Redesigning a minibinder against a VRR-NUC domain protein

The target, a VRR-NUC domain-containing protein from Geodermatophilaceae: MAEYRMSEAQLQDAILELAELRGWLFFHDYDSRRNNPGWPDLFLLHPRTGEIVIAELKAARGRLSGDQKVWIAAFAVAGITVHVWRPIDLTNGQINRALTPGTAPSRTVVTCYPVERYL

The starting binder, 90 residues long: MSAREYRRKRREINRLANQMLEGIFGVDLDDISDEEADEIFRAAQRDVRKARRIASRFSEEEARDYIRALRKLLYLIRRLIEVLLRARRQ

Predicted structure:
């Protein structure tokens, strides 16, 4: 399927499949009575490494809403970058790199986002 | 541990992470009070304590990793609350 024609839902399904295969935990919004405009589509936590990946998903020409920009800014001030991913990011390496959890070599290496000061 | 049991434990961890986020997911950015912010953080802290009890069922190494990951999530929740309280402005 050509990346520029993939829907947001198709993109989400592909990313969640990769995330599950690589051991990520992910947040699901199951409560249809709740409305939180602009909250990012993906919130992933890796239980082995502690890495957090947050992403907003868009079709190839989709735009960020004002509410989405507000949440992205709030997360940035809180110290974590929200990715904005489009179908091309399945093939250009961006999604693959973000979802590759850190590996502990013979010396321990843990990939962390900039929230580590609360250790 | 069987593959089925491992997947069940992972679902339990994921449910707790979802619960930690649940309070902040529904927040009205323009109307969060100090009391609501405190309760969101305290609820997330309670979820970490529940996770410690569940993690006692994992190997020692897995339990350490799991708790460390949830503490990083708790820290992000605290940072986000601080940002929301500052952004709420008069």

The binder lays helices 1 and 3 across a largely hydrophobic site: the target's strand residues Leu25, Phe27, Phe43, Leu45 and Ile52, loop residue Trp39, and a helix bearing Trp71, Ala74 and Phe75. Every structure and binding verdict here is computed, and none is measured. Each round makes swaps in the binder and is compared with the working design, the best so far.

1. Do Phe25 to Met in helix 1 and Tyr75 to Gly in helix 3 improve recognition of the target? Result: No, predicted recognition worsens sharply. Phe25 lay among the target's Phe27, Asp29, Arg34, Asn36 and Trp39, and Tyr75 against its Val115; the variant has no reliable placement. Glycine may loosen the helix, but the swaps cannot be judged separately.

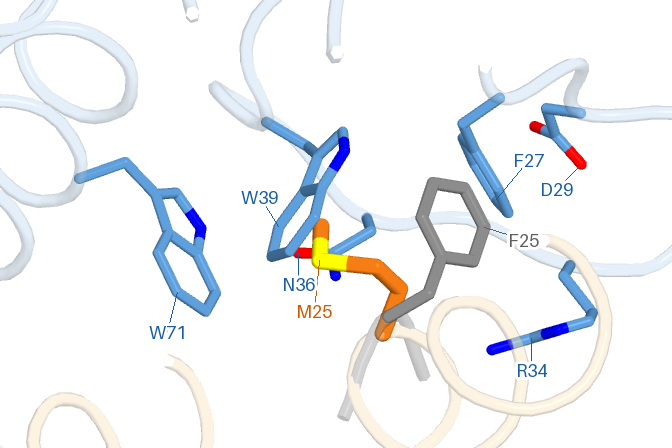
Phe25 to Met, overlaid on the earlier pose near target Phe27 and Trp39, with the old side chain gray, the new orange and target residues blue. Only one of the repeated predictions is pictured each time, with dashes for its possible hydrogen bonds; some don't hold up in repeat predictions, and the text doesn't count them.

2. Would Glu22 to Tyr in helix 1 and Arg78 to Lys in helix 3 disrupt binding? Result: No, modelled binding looks undisturbed. Tyr22 trades a backbone hydrogen bond to target Arg34 for packing against Tyr30 and Arg34, while Lys78 only grazes target Tyr118, where arginine rested. The binder shifts, and gains may offset losses. The starting design stays.

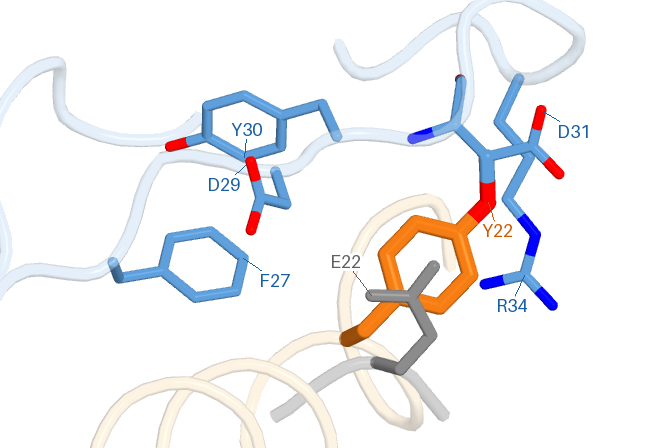
Glu22 to Tyr beside target Tyr30 and Arg34.

3. How would Phe25 to Glu and, in helix 3, Asp65 to Lys change the interaction? Result: They would weaken it greatly, by prediction. No credible pose emerges. Charge repulsion is plausible at either site, since Phe25 lay against target Asp29, and Asp65 against target Arg48.

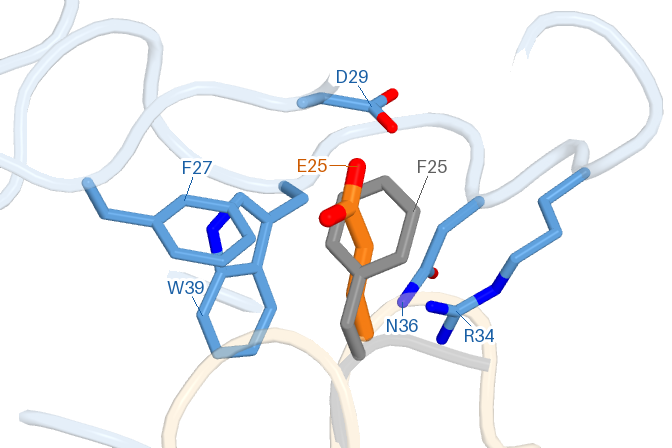
Phe25 to Glu, overlaid on the earlier pose near target Asp29 and Trp39.

4. With Phe25 to Met and, in helix 3, Leu80 to Met, does the binder hold on as well as before? Result: No, it is expected to hold far less well. Leu80 nestled against target Trp71, Ala74 and Phe75, and the variant finds no dependable position. Perhaps flexible side chains at both sites define the fit too loosely.

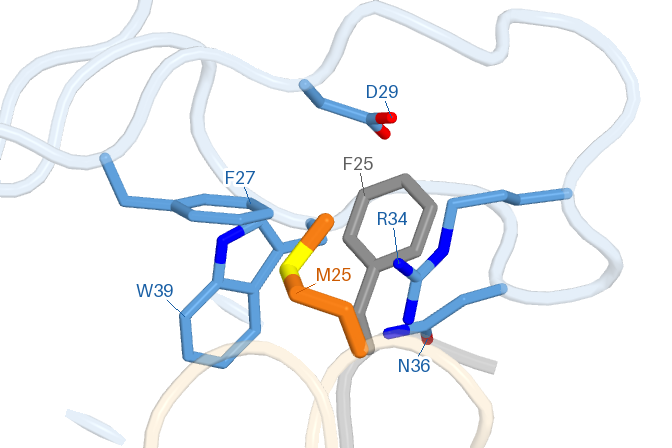
Phe25 to Met near target Phe27, Asn36 and Trp39.

5. What is the binding consequence of Phe25 to Met with Leu29 to Pro, in the loop after helix 1? Result: Enhanced predicted binding. Met25 meets target Asp29, Asn36 and Trp39, fewer partners than the ring had, and Pro29 keeps leucine's contacts with Val70 and Trp71. Binder Leu21 now reaches target Trp39. Proline may stiffen the loop helpfully; Met25 evidently depends on its company. This becomes the working design.

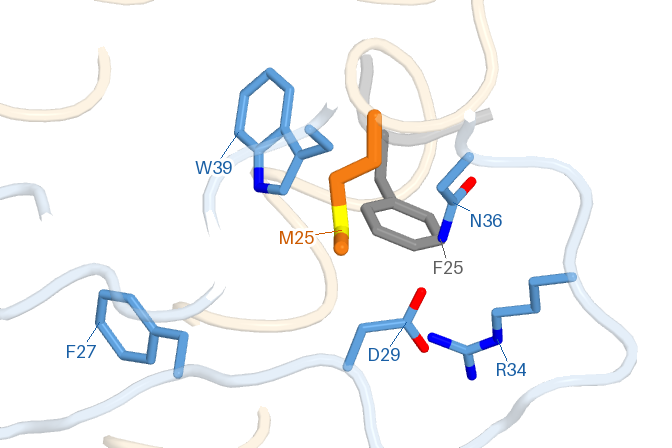
Phe25 to Met beside target Asp29, Asn36 and Trp39.

6. Do Lys72 to Val and Tyr75 to Pro, both in helix 3, improve recognition? Result: No, computed recognition worsens. Position 72 moves from target Gly50 to Ile52 and Cys112, and Pro75 brushes Cys112 where tyrosine now had no lasting partner. Binder Leu21 and Leu80 lose target Trp39, possibly because proline distorts the helix.

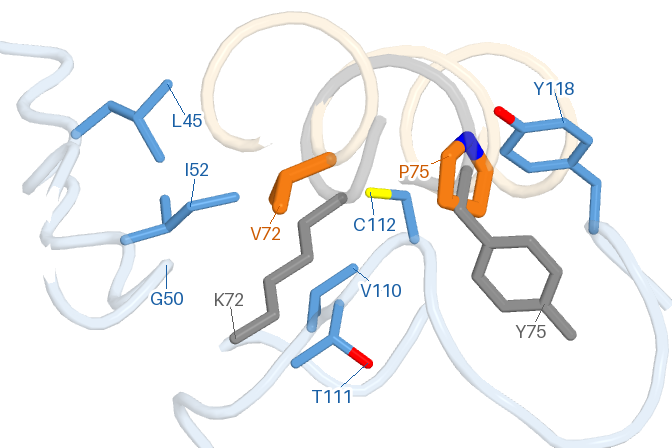
Lys72 to Val and Tyr75 to Pro near target Gly50, Ile52 and Cys112.

7. Would Ala17 to Ser and Leu21 to Ser, in helix 1, disrupt binding? Result: Yes, severely, in the prediction. Ser17 loses alanine's contact with target Phe27. Ser21 keeps Phe27 but gives up Trp39 and Phe43, and the binder shifts. Small polar side chains probably cover this aromatic patch poorly.

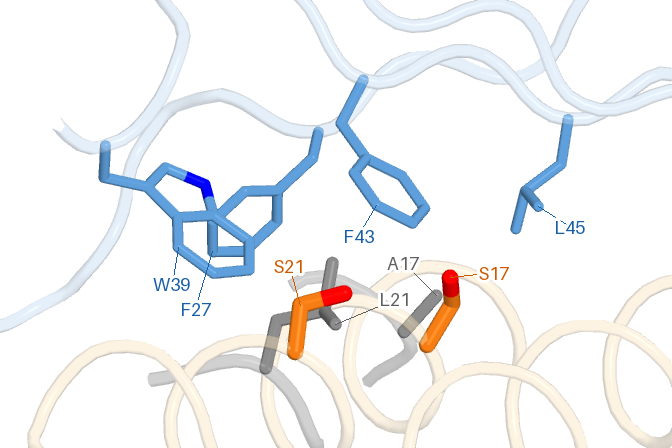
Leu21 to Ser and Ala17 to Ser near target Phe27, Trp39 and Phe43.

8. How would Glu22 to Ser and Leu80 to Phe change the interaction? Result: They are predicted to weaken it greatly. Ser22 loses glutamate's contact with target Arg34, while Phe80 keeps Trp71, Ala74 and Phe75 but loses Trp39. The pose moves, and binder Leu84 leaves target Trp71. The ring may be too bulky here.

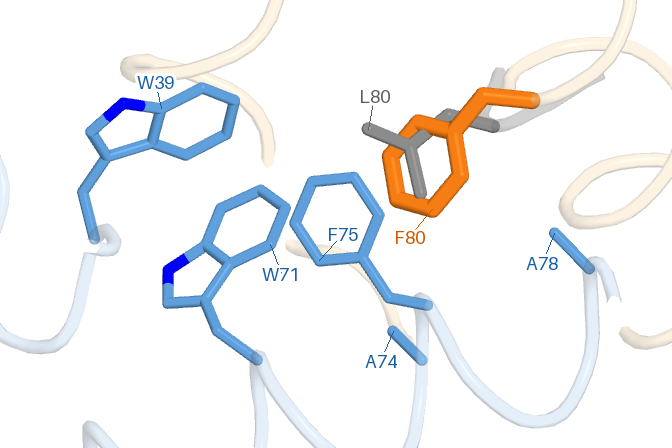
Leu80 to Phe among target Trp39, Trp71, Ala74 and Phe75.

9. With Asn18 to Gln in helix 1 and Arg71 to Asn in helix 3, does the binder hold on as well? Result: Yes, and even better, as modelled. The longer Gln18 keeps target Phe27 and adds Tyr30, and binder Arg79 regains a hydrogen bond to the backbone of target Val77. Binder position 71 has no steady partner either way, making Gln18 the likelier, though unproven, contributor. Both swaps enter the working design.

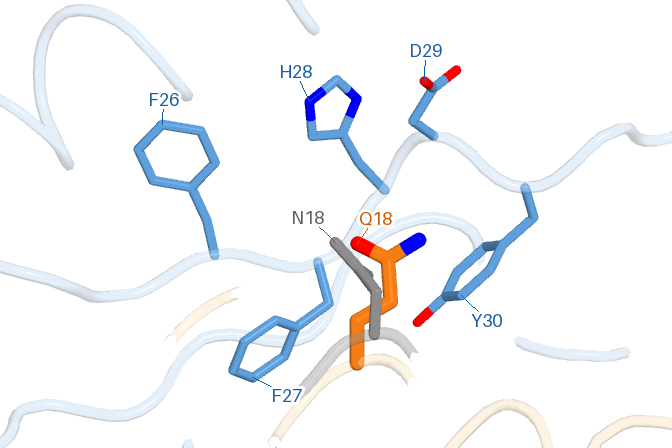
Asn18 to Gln beside target Phe27 and Tyr30.

10. What follows for binding from Leu21 to Phe with Leu74 to Gln in helix 3? Result: Reduced predicted binding. Phe21 meets the same target residues as leucine, Phe27, Trp39 and Phe43, and binder position 74 stays off the interface. The contacts do not explain the decline.

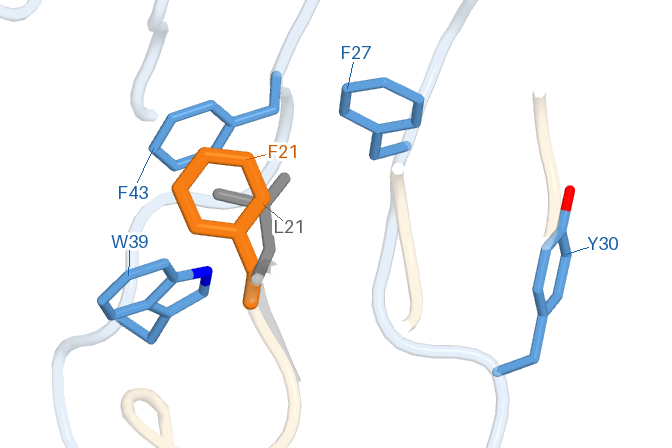
Leu21 to Phe among target Phe27, Trp39 and Phe43.

11. Do Met25 to Arg and Leu80 to Met improve recognition? Result: No; computed recognition is essentially unaffected. Arg25 keeps target Trp39 and trades Tyr30 and Asn36 for a salt bridge with Asp29, though the positive Arg33 lies close. Met80 exchanges target Trp39 for Ala78. These effects may cancel, and the working design stays.

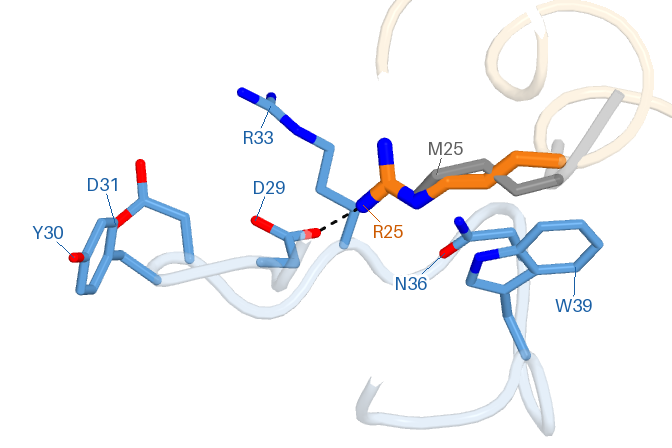
Met25 to Arg near target Asp29, Arg33 and Trp39.

12. Would Leu21 to Phe with Arg79 to Lys, in helix 3, disrupt binding? Result: Yes, modelled binding suffers. Phe21 again keeps leucine's partners, while Lys79 stays against target Ala78 but loses the hydrogen bond to Val77. The repeated decline with Phe21 suggests that leucine's shape fits better.

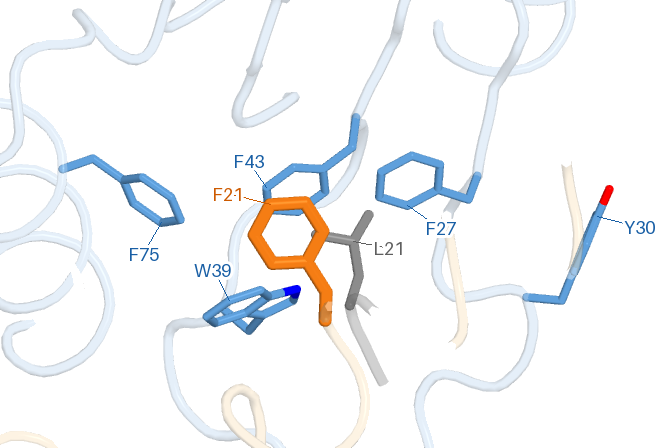
Leu21 to Phe near target Phe27, Trp39 and Phe43.

13. How would Arg68 to Ile and Arg78 to Gln, in helix 3, change the interaction? Result: They likely wouldn't change it, by prediction. Arg68 only skimmed target Arg48, whereas Ile68 rests on Ser106 and Arg107. Gln78 grazes target Tyr113, where arginine had no steady partner. Both positions seem peripheral, and neither swap is kept.

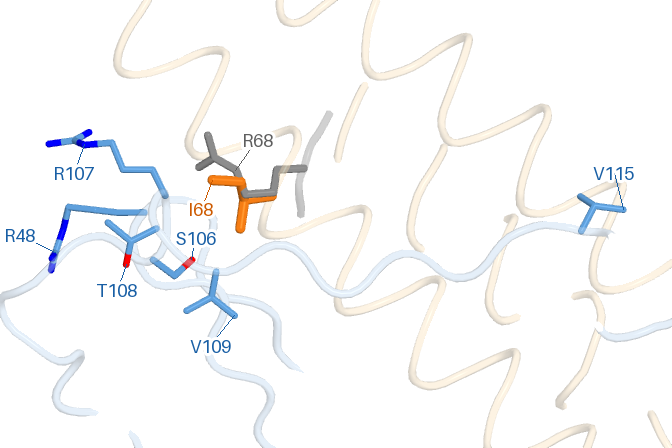
Arg68 to Ile near target Arg48, Ser106 and Arg107.

14. With Asp65 to Glu and Arg79 to Lys, does the binder hold on as well? Result: Yes, it is expected to hold about as well. Glu65 preserves the negative charge beside target Arg48. Lys79 again drops the bond to target Val77, which thus looks dispensable, pointing further to Phe21 in round 12. The working design stays.

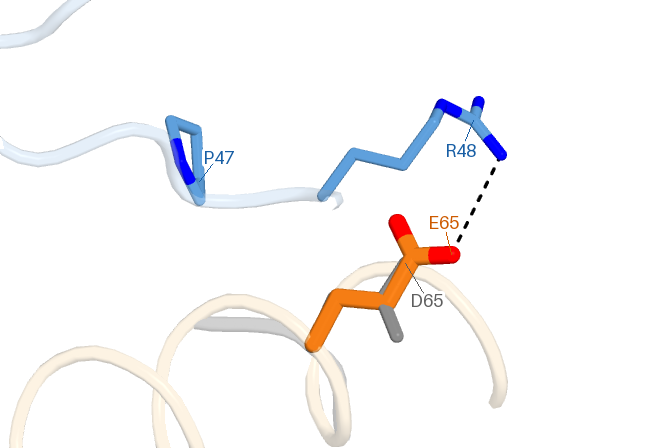
Asp65 to Glu beside target Pro47 and Arg48.

15. What is the binding consequence of Asn14 to Gly and Gln18 to Arg, in helix 1? Result: Essentially unaltered predicted binding. Asn14 lay against target Leu25 and Phe27 and hydrogen-bonded to the Phe26 backbone; glycine merely brushes Phe27. Arg18 keeps target Phe27 and trades Tyr30 for a bond to the Asp29 backbone, perhaps compensating. Neither swap is kept.

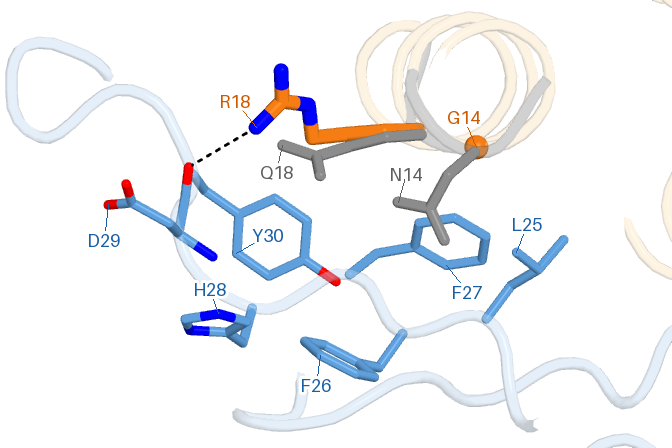
Gln18 to Arg and Asn14 to Gly near target Phe26, Phe27 and Asp29.

16. Do Asn14 to Leu and Leu80 to Met improve recognition? Result: No, computed recognition worsens markedly. Leu14 keeps target Leu25 and Phe27 but cannot bond to Phe26, and Met80 loses Trp39. Binder Arg10 also lets go of target Gly23, Trp24 and Leu25. Since Met80 and Gly14 were each tolerated in other pairings, leucine may be crowding this strand edge.

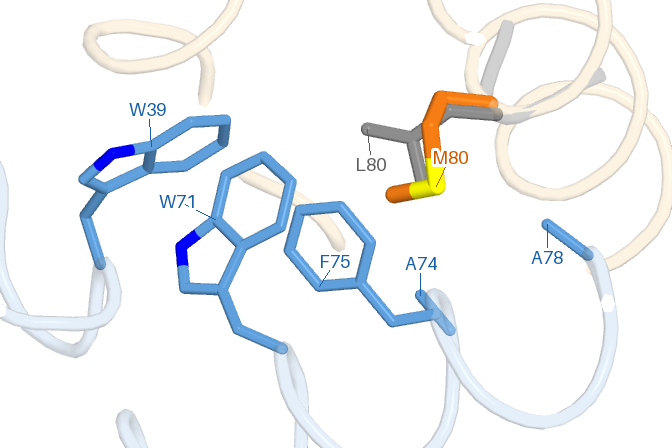
Leu80 to Met among target Trp39, Trp71, Ala74 and Phe75.

17. Would Glu22 to Trp with Leu84 to Glu, in helix 3, disrupt binding? Result: Yes, the predicted disruption is severe. Glu22 only grazed target Tyr30, Leu84 leaned on target Trp71, and the variant has no trustworthy pose. Tyrosine was tolerated at 22, so the new charge beside Trp71 is suspect, though tryptophan's bulk could also matter.

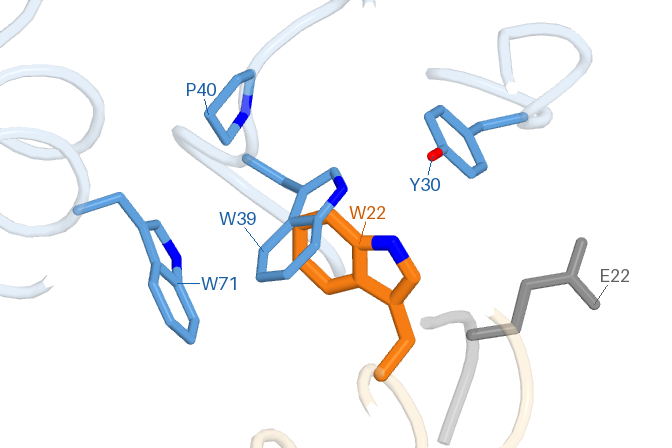
Glu22 to Trp, overlaid on the earlier pose near target Tyr30 and Trp39.

18. How would Asn14 to Asp and Arg79 to Phe change the interaction? Result: They would weaken it greatly, as modelled. The binder adopts a different pose, with position 14 off target Leu25, Phe26 and Phe27, and position 79 off Val77 and Ala78. Neither new side chain can donate a hydrogen bond, and aspartate may be unwelcome beside a backbone carbonyl.

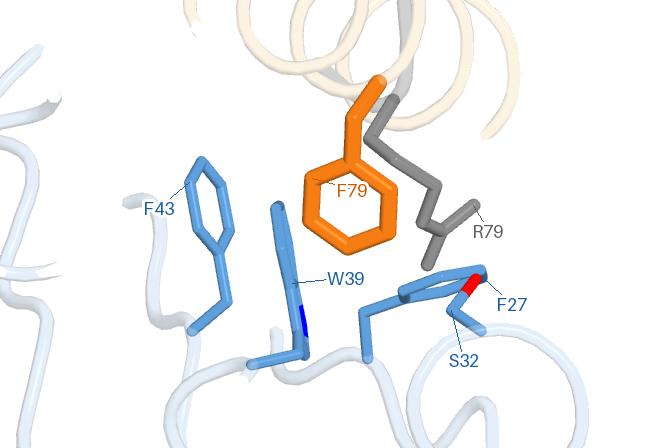
Arg79 to Phe, with the old binder overlaid on the new pose near target Phe27, Trp39 and Phe43.

The best design overall comes from round 9 and carries Asn18 to Gln, Phe25 to Met, Leu29 to Pro and Arg71 to Asn. Its interface is confidently modelled, and it is predicted to bind better than the start.

Its sequence: MSAREYRRKRREINRLAQQMLEGIMGVDPDDISDEEADEIFRAAQRDVRKARRIASRFSEEEARDYIRALNKLLYLIRRLIEVLLRARRQ

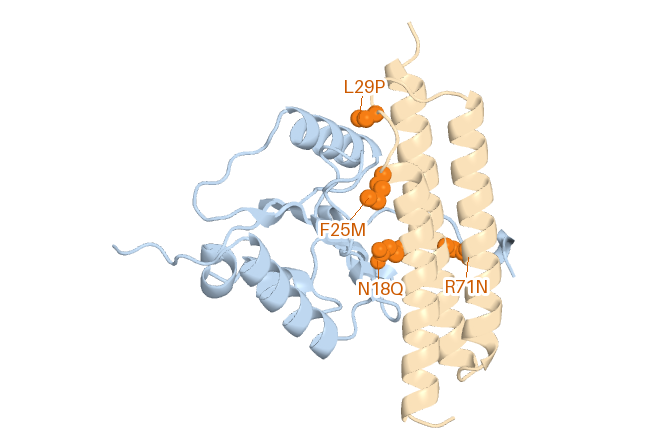
The final complex, with the target pale blue, the binder pale orange and side chains that differ from the start as orange spheres.

What does this target want from a binder? The predictions favor a core of medium-sized hydrophobic side chains: Leu21 against target Phe27, Trp39 and Phe43, and Leu80 and Leu84 around target Trp71, with Met25 and Pro29 adopted together. Binder Leu73, Leu76 and Val83 complete this surface but were never varied. At the rim, they favor hydrogen-bond donors facing the target's backbone, such as Arg10 and Asn14, a long polar side chain at 18, an acid at 65 beside target Arg48, and arginine or lysine at 79. Positions 68 and 78 appear permissive.

Bearing in mind that every swap came paired, the predictions argue against serine or phenylalanine at 21, phenylalanine at 79 or 80, acids at 25 or 84, leucine or aspartate at 14, lysine at 65, and glycine or proline at 75 within helix 3.